Target, DinB-like domain-containing protein: MKRLLAFLLFSMFSAATLLAQKPNFIEGVGQGYDGEWTHVSRQLIALAEAIPADKYAWRPAPGVRSTGEVIMHIAGANFYFLSLMGQKLPPDFQSVDEEKVAPEKAKVVDWLKRSLDAAGNARAHVTAADLKKTAKFLDHTVTHDDIYLRMVIHNNEHMGQLVAYARMNGVVPPWSEK

Starting minibinder: DKEVESAIEQLHIYAKFLKKDMPEESKEITDTLEAIKTMNPEDRRKAVKASHDKATGDKEFREKFLAAI

All structures and binding outcomes here are computed predictions, not measurements.

## Ile69→Leu

Problem: With the starting design as the reference, what does the binder substitution Ile69→Leu do to the interaction with the target?

Solution: It greatly tightens the predicted interaction. The binder's last residue keeps its backbone hydrogen bonds to target His73 and His154 and its contact with Phe137, and leucine also reaches target Phe81. A better fit against these aromatic rings probably outweighs the loss of a backbone hydrogen bond from binder Ala68 to target His73. This mutant becomes the reference.

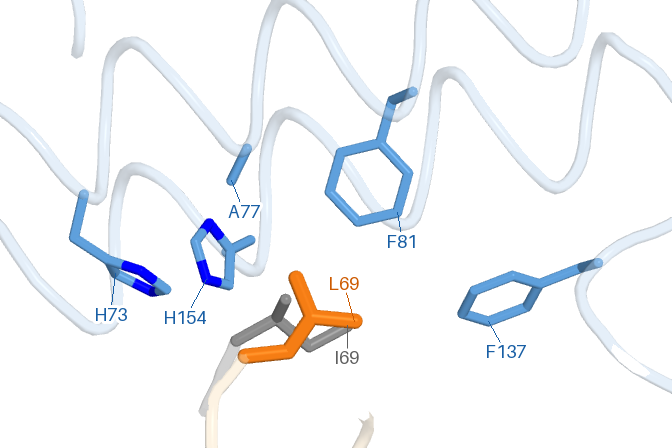
Ile69→Leu, with the old side chain in gray, the new one in orange, and target His73, Phe81, Phe137 and His154 in blue. Throughout, dashed lines are the polar contacts of just the one model drawn; the text counts only contacts that most of the models share.

## Arg62→Asn

Problem: Is complex formation favored or disfavored by Arg62→Asn?

Solution: Neither; predicted binding is about the same. In binder helix 4, arginine lies against target Leu138 and forms a salt bridge with Asp139. Asparagine keeps only the Leu138 contact, so the bridge appears dispensable in this setting. The reference keeps Arg62.

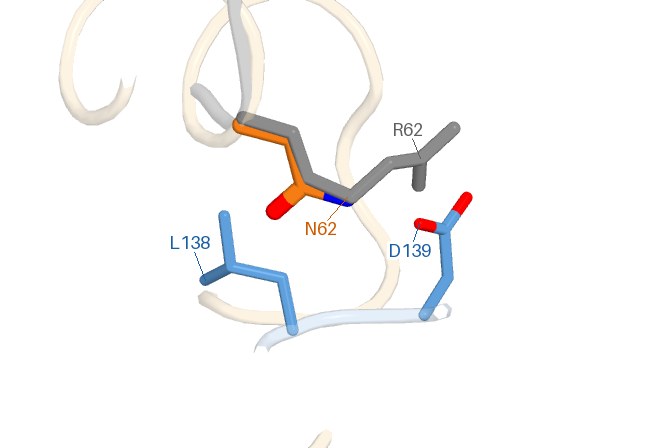
Arg62→Asn beside target Leu138 and Asp139.

## Thr32→Phe

Problem: What is the expected affinity change for Thr32→Phe?

Solution: None to speak of is predicted. Neither side chain at this position in binder helix 2 makes lasting contact with the target, so the added ring presumably has nothing to grip. Some polar contacts shift along helix 1, but the reference is unchanged.

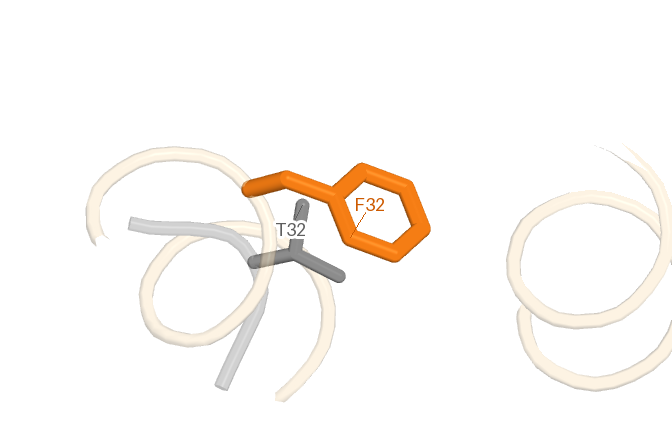
Thr32→Phe, with no target residue near enough to show.

## Lys16→Met

Problem: How does Lys16→Met affect the binder's affinity for the target?

Solution: Predicted affinity increases. In binder helix 1, lysine forms a salt bridge with target Glu98 and hydrogen bonds to the backbone of Phe93, Gln94 and Val96. Methionine gives these up but still rests against Phe93 and Glu98, while binder Ile13 trades target Leu89 for Phe79. Stripping water from a charged group is costly, which may be why a flexible, nonpolar chain does better beside Phe93. Met16 joins Leu69 in the reference.

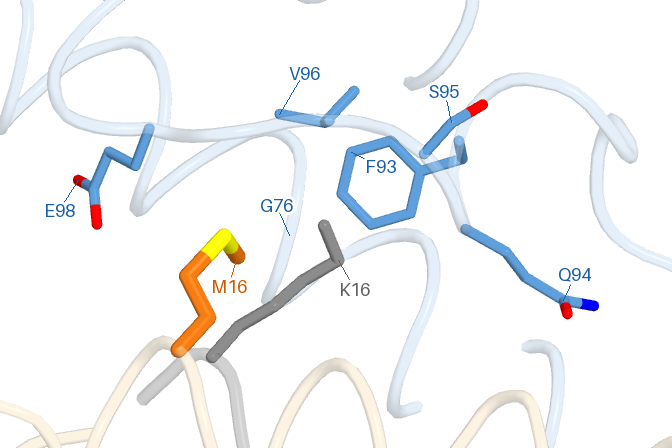
Lys16→Met among target Phe93, Gln94, Val96 and Glu98.

## Arg62→Gln

Problem: Is Arg62→Gln likely to make the binder stickier toward the target?

Solution: No, it is predicted to be less sticky. Glutamine stays against target Leu138 but loses the contact and salt bridge with Asp139. Asparagine loses the same interactions without penalty in the earlier reference, so the missing bridge alone does not explain the result. Arg62 stays.

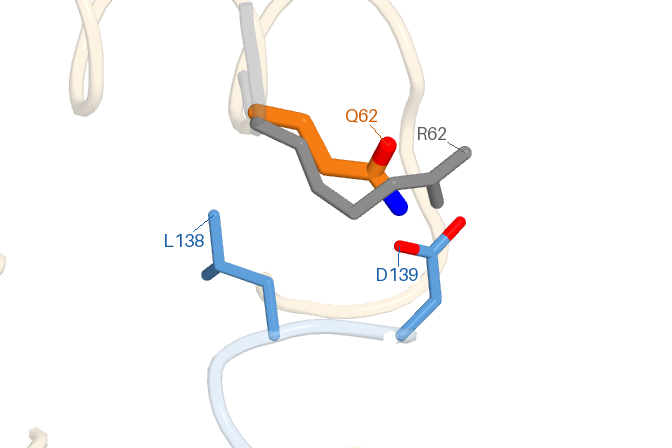
Arg62→Gln beside target Leu138 and Asp139.

## Gln10→Leu and Leu69→Gln

Problem: What do Gln10→Leu and Leu69→Gln together do to the interaction?

Solution: They loosen the modeled interaction considerably. In binder helix 1, Leu10 keeps target Tyr80 but loses Leu84. At the binder's tip, Gln69 still makes backbone hydrogen bonds, now to target His73 and His158, but leaves Phe81 and Phe137. A polar amide plausibly suits those rings poorly, though the loss cannot be assigned to either substitution alone. Neither is kept.

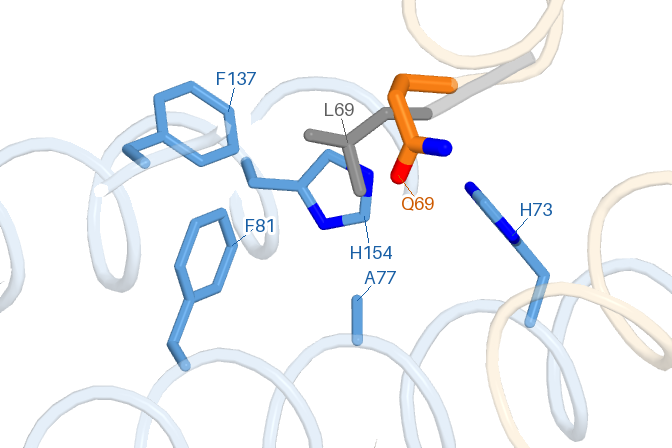
Leu69→Gln near target His73, Phe81, Phe137 and His154.

## Gln10→Ile

Problem: Does Gln10→Ile favor or disfavor complex formation?

Solution: Formation is predicted to be disfavored. Like leucine, isoleucine touches target Tyr80 but not Leu84, and the hydrogen bond from binder Tyr14 to target Tyr80 disappears. Glutamine's longer reach may serve this spot better than a branched hydrocarbon does. The reference retains Gln10.

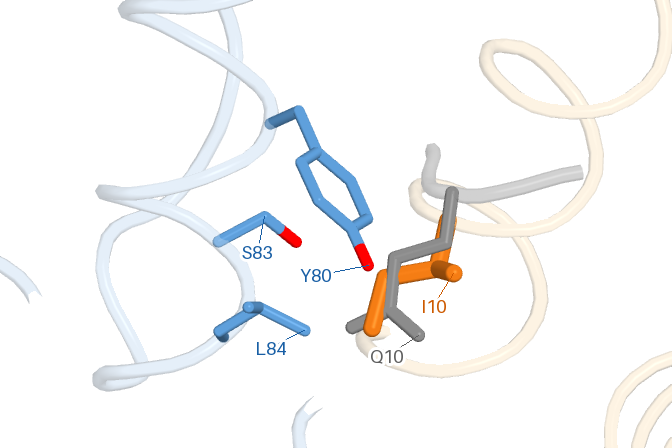
Gln10→Ile with target Tyr80, Ser83 and Leu84.

## Arg62→Lys

Problem: What change in affinity is expected from Arg62→Lys?

Solution: A decrease is expected. Lysine preserves both the contact with target Leu138 and the salt bridge with Asp139, so the local contacts do not account for the drop. Positive charge alone is apparently not enough to replace arginine, which remains in the reference.

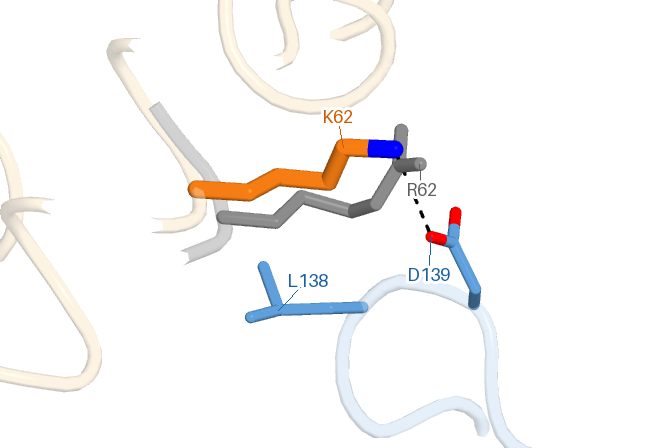
Arg62→Lys beside target Leu138 and Asp139.

## Tyr14→Phe

Problem: What effect does Tyr14→Phe have on affinity?

Solution: Computed affinity falls sharply. The ring, in binder helix 1, still sits against target Tyr80 and Leu138, but without its hydroxyl it cannot hydrogen-bond to Tyr80. This suggests that the hydroxyl matters, although the same bond vanishes harmlessly in the Thr32→Phe mutant and may not be the whole explanation. Tyr14 is retained.

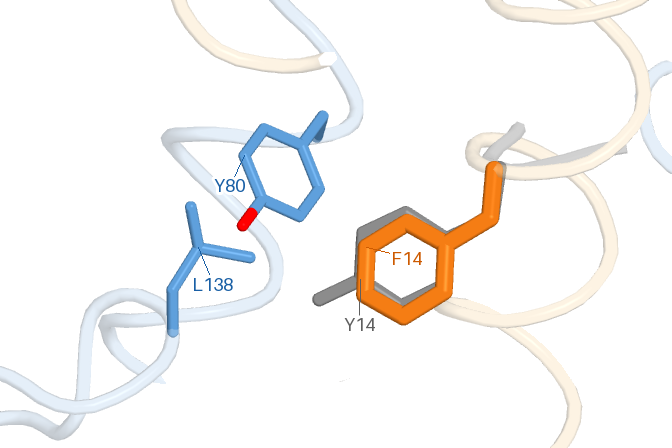
Tyr14→Phe with target Tyr80 and Leu138.

## Ile13→Met and Tyr14→Val

Problem: Are Ile13→Met and Tyr14→Val together likely to make the binder stickier?

Solution: No, it is predicted to be far less sticky. In binder helix 1, Met13 keeps target Tyr80 and Phe93 and exchanges Phe79 for Gly76 and Leu89. Binder Val14 loses tyrosine's hold on target Tyr80 and Leu138 altogether. Valine is probably too short to span that gap, but methionine's share in the outcome is unknown. The reference stands.

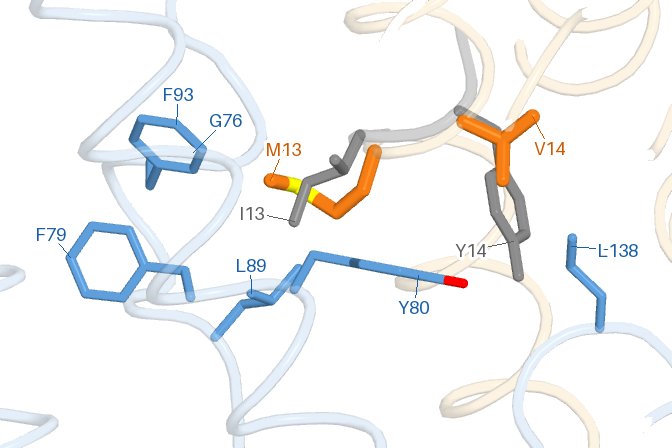
Ile13→Met and Tyr14→Val among target Gly76, Phe79, Tyr80, Leu89, Phe93 and Leu138.

## Phe17→Gln and Phe65→Thr

Problem: What happens to the interaction with Phe17→Gln and Phe65→Thr?

Solution: It is predicted to loosen greatly. In binder helix 1, Phe17 covers His73, Gly76 and Ala77 on a target helix, whereas glutamine offers only a hydrogen bond to His73. In binder helix 4, Phe65 meets target Tyr80 and Leu138, whereas threonine just grazes Leu138. Both substitutions remove a broad nonpolar surface, and either could be responsible. Neither is carried forward.

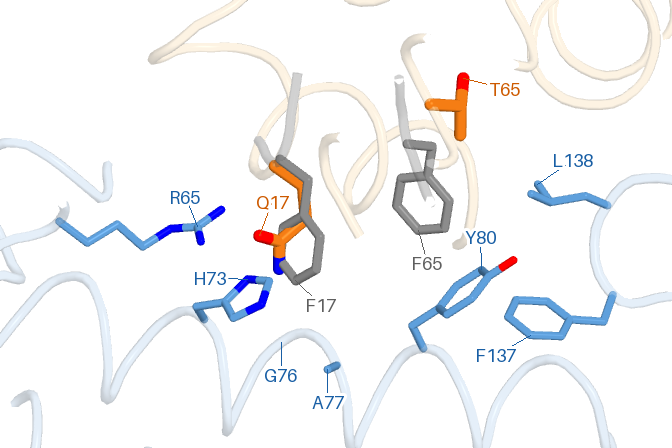
Phe17→Gln and Phe65→Thr with target His73, Gly76, Ala77, Tyr80 and Leu138.

## Lys20→Thr

Problem: Is complex formation favored or disfavored by Lys20→Thr?

Solution: It is strongly disfavored in the prediction. Lysine reaches from binder helix 1 to hydrogen-bond with the backbone of target Gly63, which threonine only brushes. Binder Gln10 also loses its contact with target Tyr80, and binder Tyr14 its hydrogen bond to that residue. The cost may therefore reflect both shorter reach and a shift along the helix. Lys20 stays.

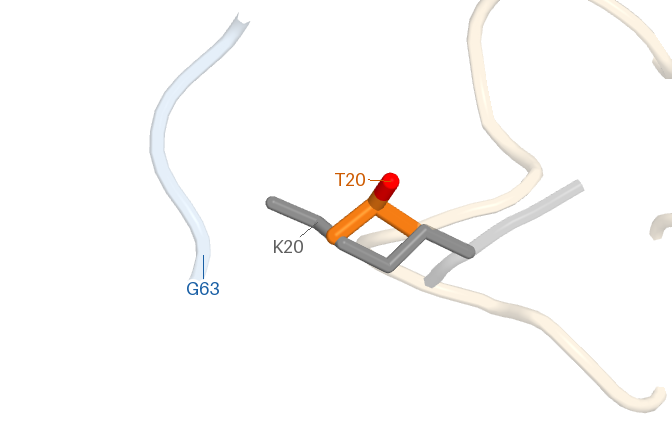
Lys20→Thr near target Gly63.

## Phe17→His

Problem: What is the expected affinity change for Phe17→His?

Solution: A large decrease is predicted. Histidine hydrogen-bonds to target His73 and still touches Gly76, but no longer covers His73 and Ala77 as phenylalanine does. Glycine and alanine leave a flat stretch of helix exposed, and a smaller, more polar ring seems to fill that space poorly. The reference keeps Phe17.

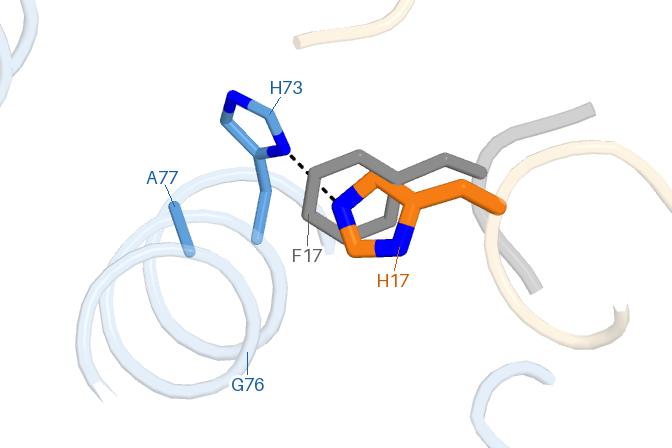
Phe17→His against target His73, Gly76 and Ala77.

## Ala68→Trp

Problem: How does affinity respond to Ala68→Trp?

Solution: Predicted affinity drops steeply. This residue in binder helix 4 keeps its backbone hydrogen bond to target Arg65, and the new ring reaches His73 and Ala77. Binder Phe17 already occupies that patch, however, and loses its His73 contact, while binder Gln10 and Ile13 lose target Tyr80 and Phe93, respectively. The extra bulk appears to crowd helix 1. Ala68 is retained.

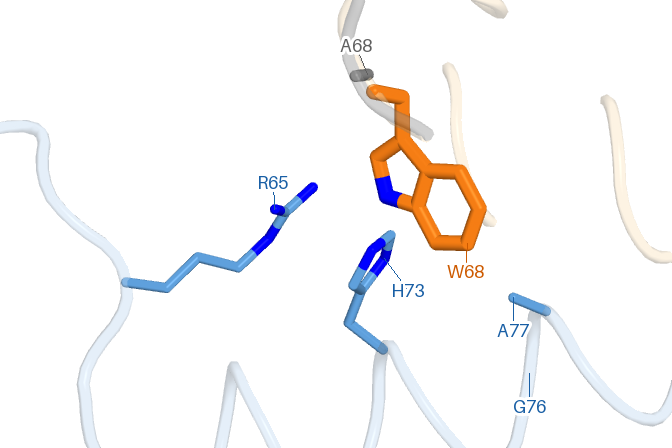
Ala68→Trp with target Arg65, His73, Gly76 and Ala77.

## Arg62→Glu

Problem: Is Arg62→Glu likely to give a stickier binder?

Solution: No, a much less sticky one is expected. Glutamate keeps target Leu138 and gains a hydrogen bond to His140, but replaces the salt bridge to Asp139 with a close approach of negative charges. That repulsion may explain why it fares worse than the neutral or positive replacements here. The reference is unchanged.

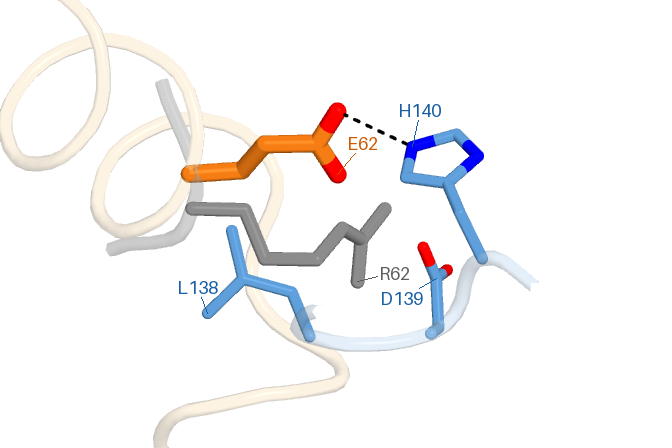
Arg62→Glu beside target Leu138, Asp139 and His140.

## Glu9→Phe and Phe17→Trp

Problem: What do Glu9→Phe and Phe17→Trp do to the interaction?

Solution: Together they tighten the predicted interaction. In binder helix 1, Phe9 gives up glutamate's hydrogen bond to the backbone of target Leu89 and nestles among Phe79, Leu89 and Phe93, a nonpolar cluster suited to a ring. Binder Trp17 still covers target His73, Gly76 and Ala77 and adds a hydrogen bond to Glu98. Binder His12 also gains one to the backbone of target Val96. Either substitution or both may drive the gain, and both enter the reference.

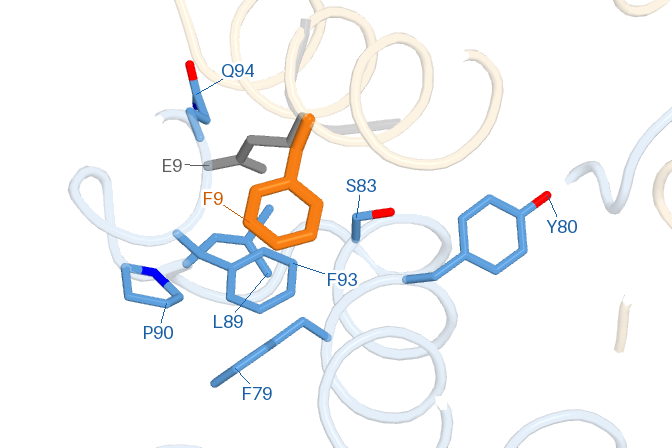
Glu9→Phe among target Phe79, Leu89, Phe93 and Gln94.

## Phe9→Tyr and Trp17→Phe

Problem: Do Phe9→Tyr and Trp17→Phe favor or disfavor complex formation?

Solution: Neither; modeled binding is essentially unaffected. Binder Tyr9 keeps the nonpolar cluster, adds target Pro90 and Gln94, and hydrogen-bonds to the Pro90 backbone. Binder Phe17 covers the same patch as tryptophan without the bond to target Glu98. The substitutions may each be neutral or may offset one another. The reference keeps Phe9 and Trp17.

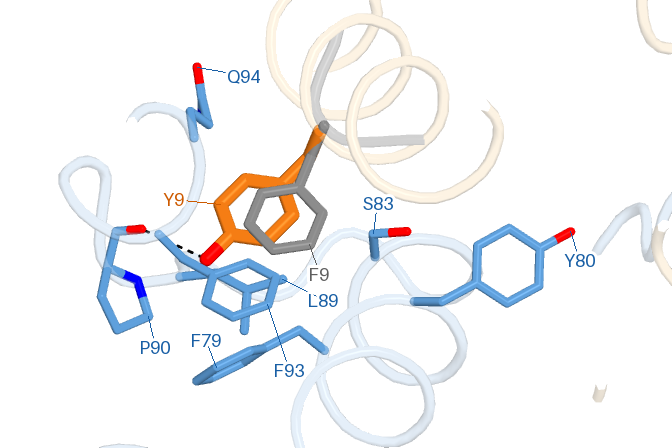
Phe9→Tyr among target Phe79, Leu89, Pro90, Phe93 and Gln94.

## Glu5→Asp and Phe65→Pro

Problem: What affinity change is expected from Glu5→Asp with Phe65→Pro?

Solution: A large decrease is computed. In binder helix 1, Asp5 loses only a glancing contact with target Gln94. Binder Pro65 loses target Tyr80 and Leu138, and neighboring Leu66 parts from target Phe137. Proline removes the ring and can distort a helix, making it the likelier cause, though it is not tested alone. Neither substitution is kept.

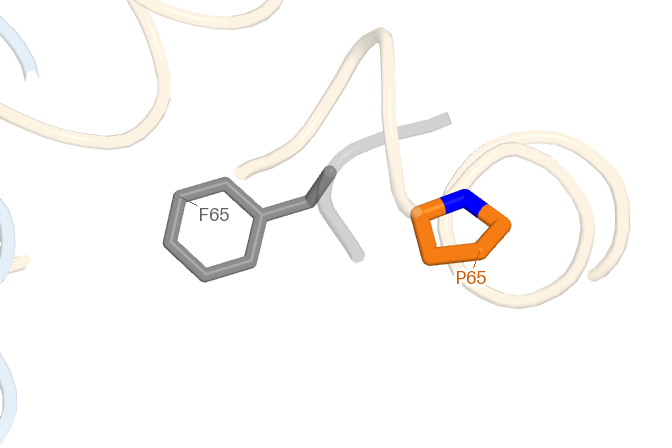
Phe65→Pro, with the old binder overlaid on the new pose and no target residue near enough to show.

## What the target wants from a binder

The best design overall carries Glu9→Phe, Lys16→Met, Phe17→Trp and Ile69→Leu, and is predicted to bind far better than the starting design.

Final sequence: DKEVESAIFQLHIYAMWLKKDMPEESKEITDTLEAIKTMNPEDRRKAVKASHDKATGDKEFREKFLAAL

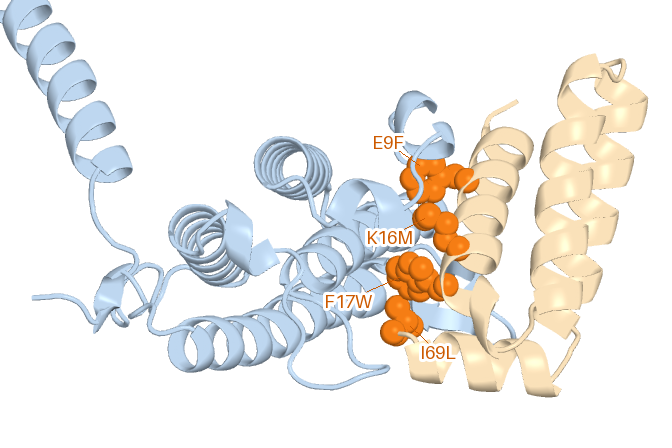
The final complex, with the target in pale blue, the binder in pale orange and the side chains that differ from the start as orange spheres.

The predictions favor an interface carried by binder helices 1 and 4 and the terminal residue. On helix 1, they favor an aromatic ring at position 9 for target Phe79, Leu89 and Phe93, methionine over lysine at 16, and tryptophan or phenylalanine at 17 to cover target His73, Gly76 and Ala77. Binder Gln10, Ile13 and Tyr14 gather around target Tyr80, and the long lysine at 20, which pairs with target Glu99 in the final model, is preferred to threonine.

At the binder's other end, the predictions favor keeping Arg62 near target Asp139, although asparagine is tolerated in an earlier reference, and Phe65 against target Tyr80 and Leu138. Position 68 does better small, and position 69 as a leucine that meets target Phe137 while its backbone bonds to the target's histidines.

They argue against negative charge at binder position 62, bulk at 68, smaller polar residues at 17, branched nonpolar ones at 10 and removal of the hydroxyl at 14. Threonine or proline at 65 and glutamine at 69 also look unfavorable, though that evidence comes only from paired substitutions.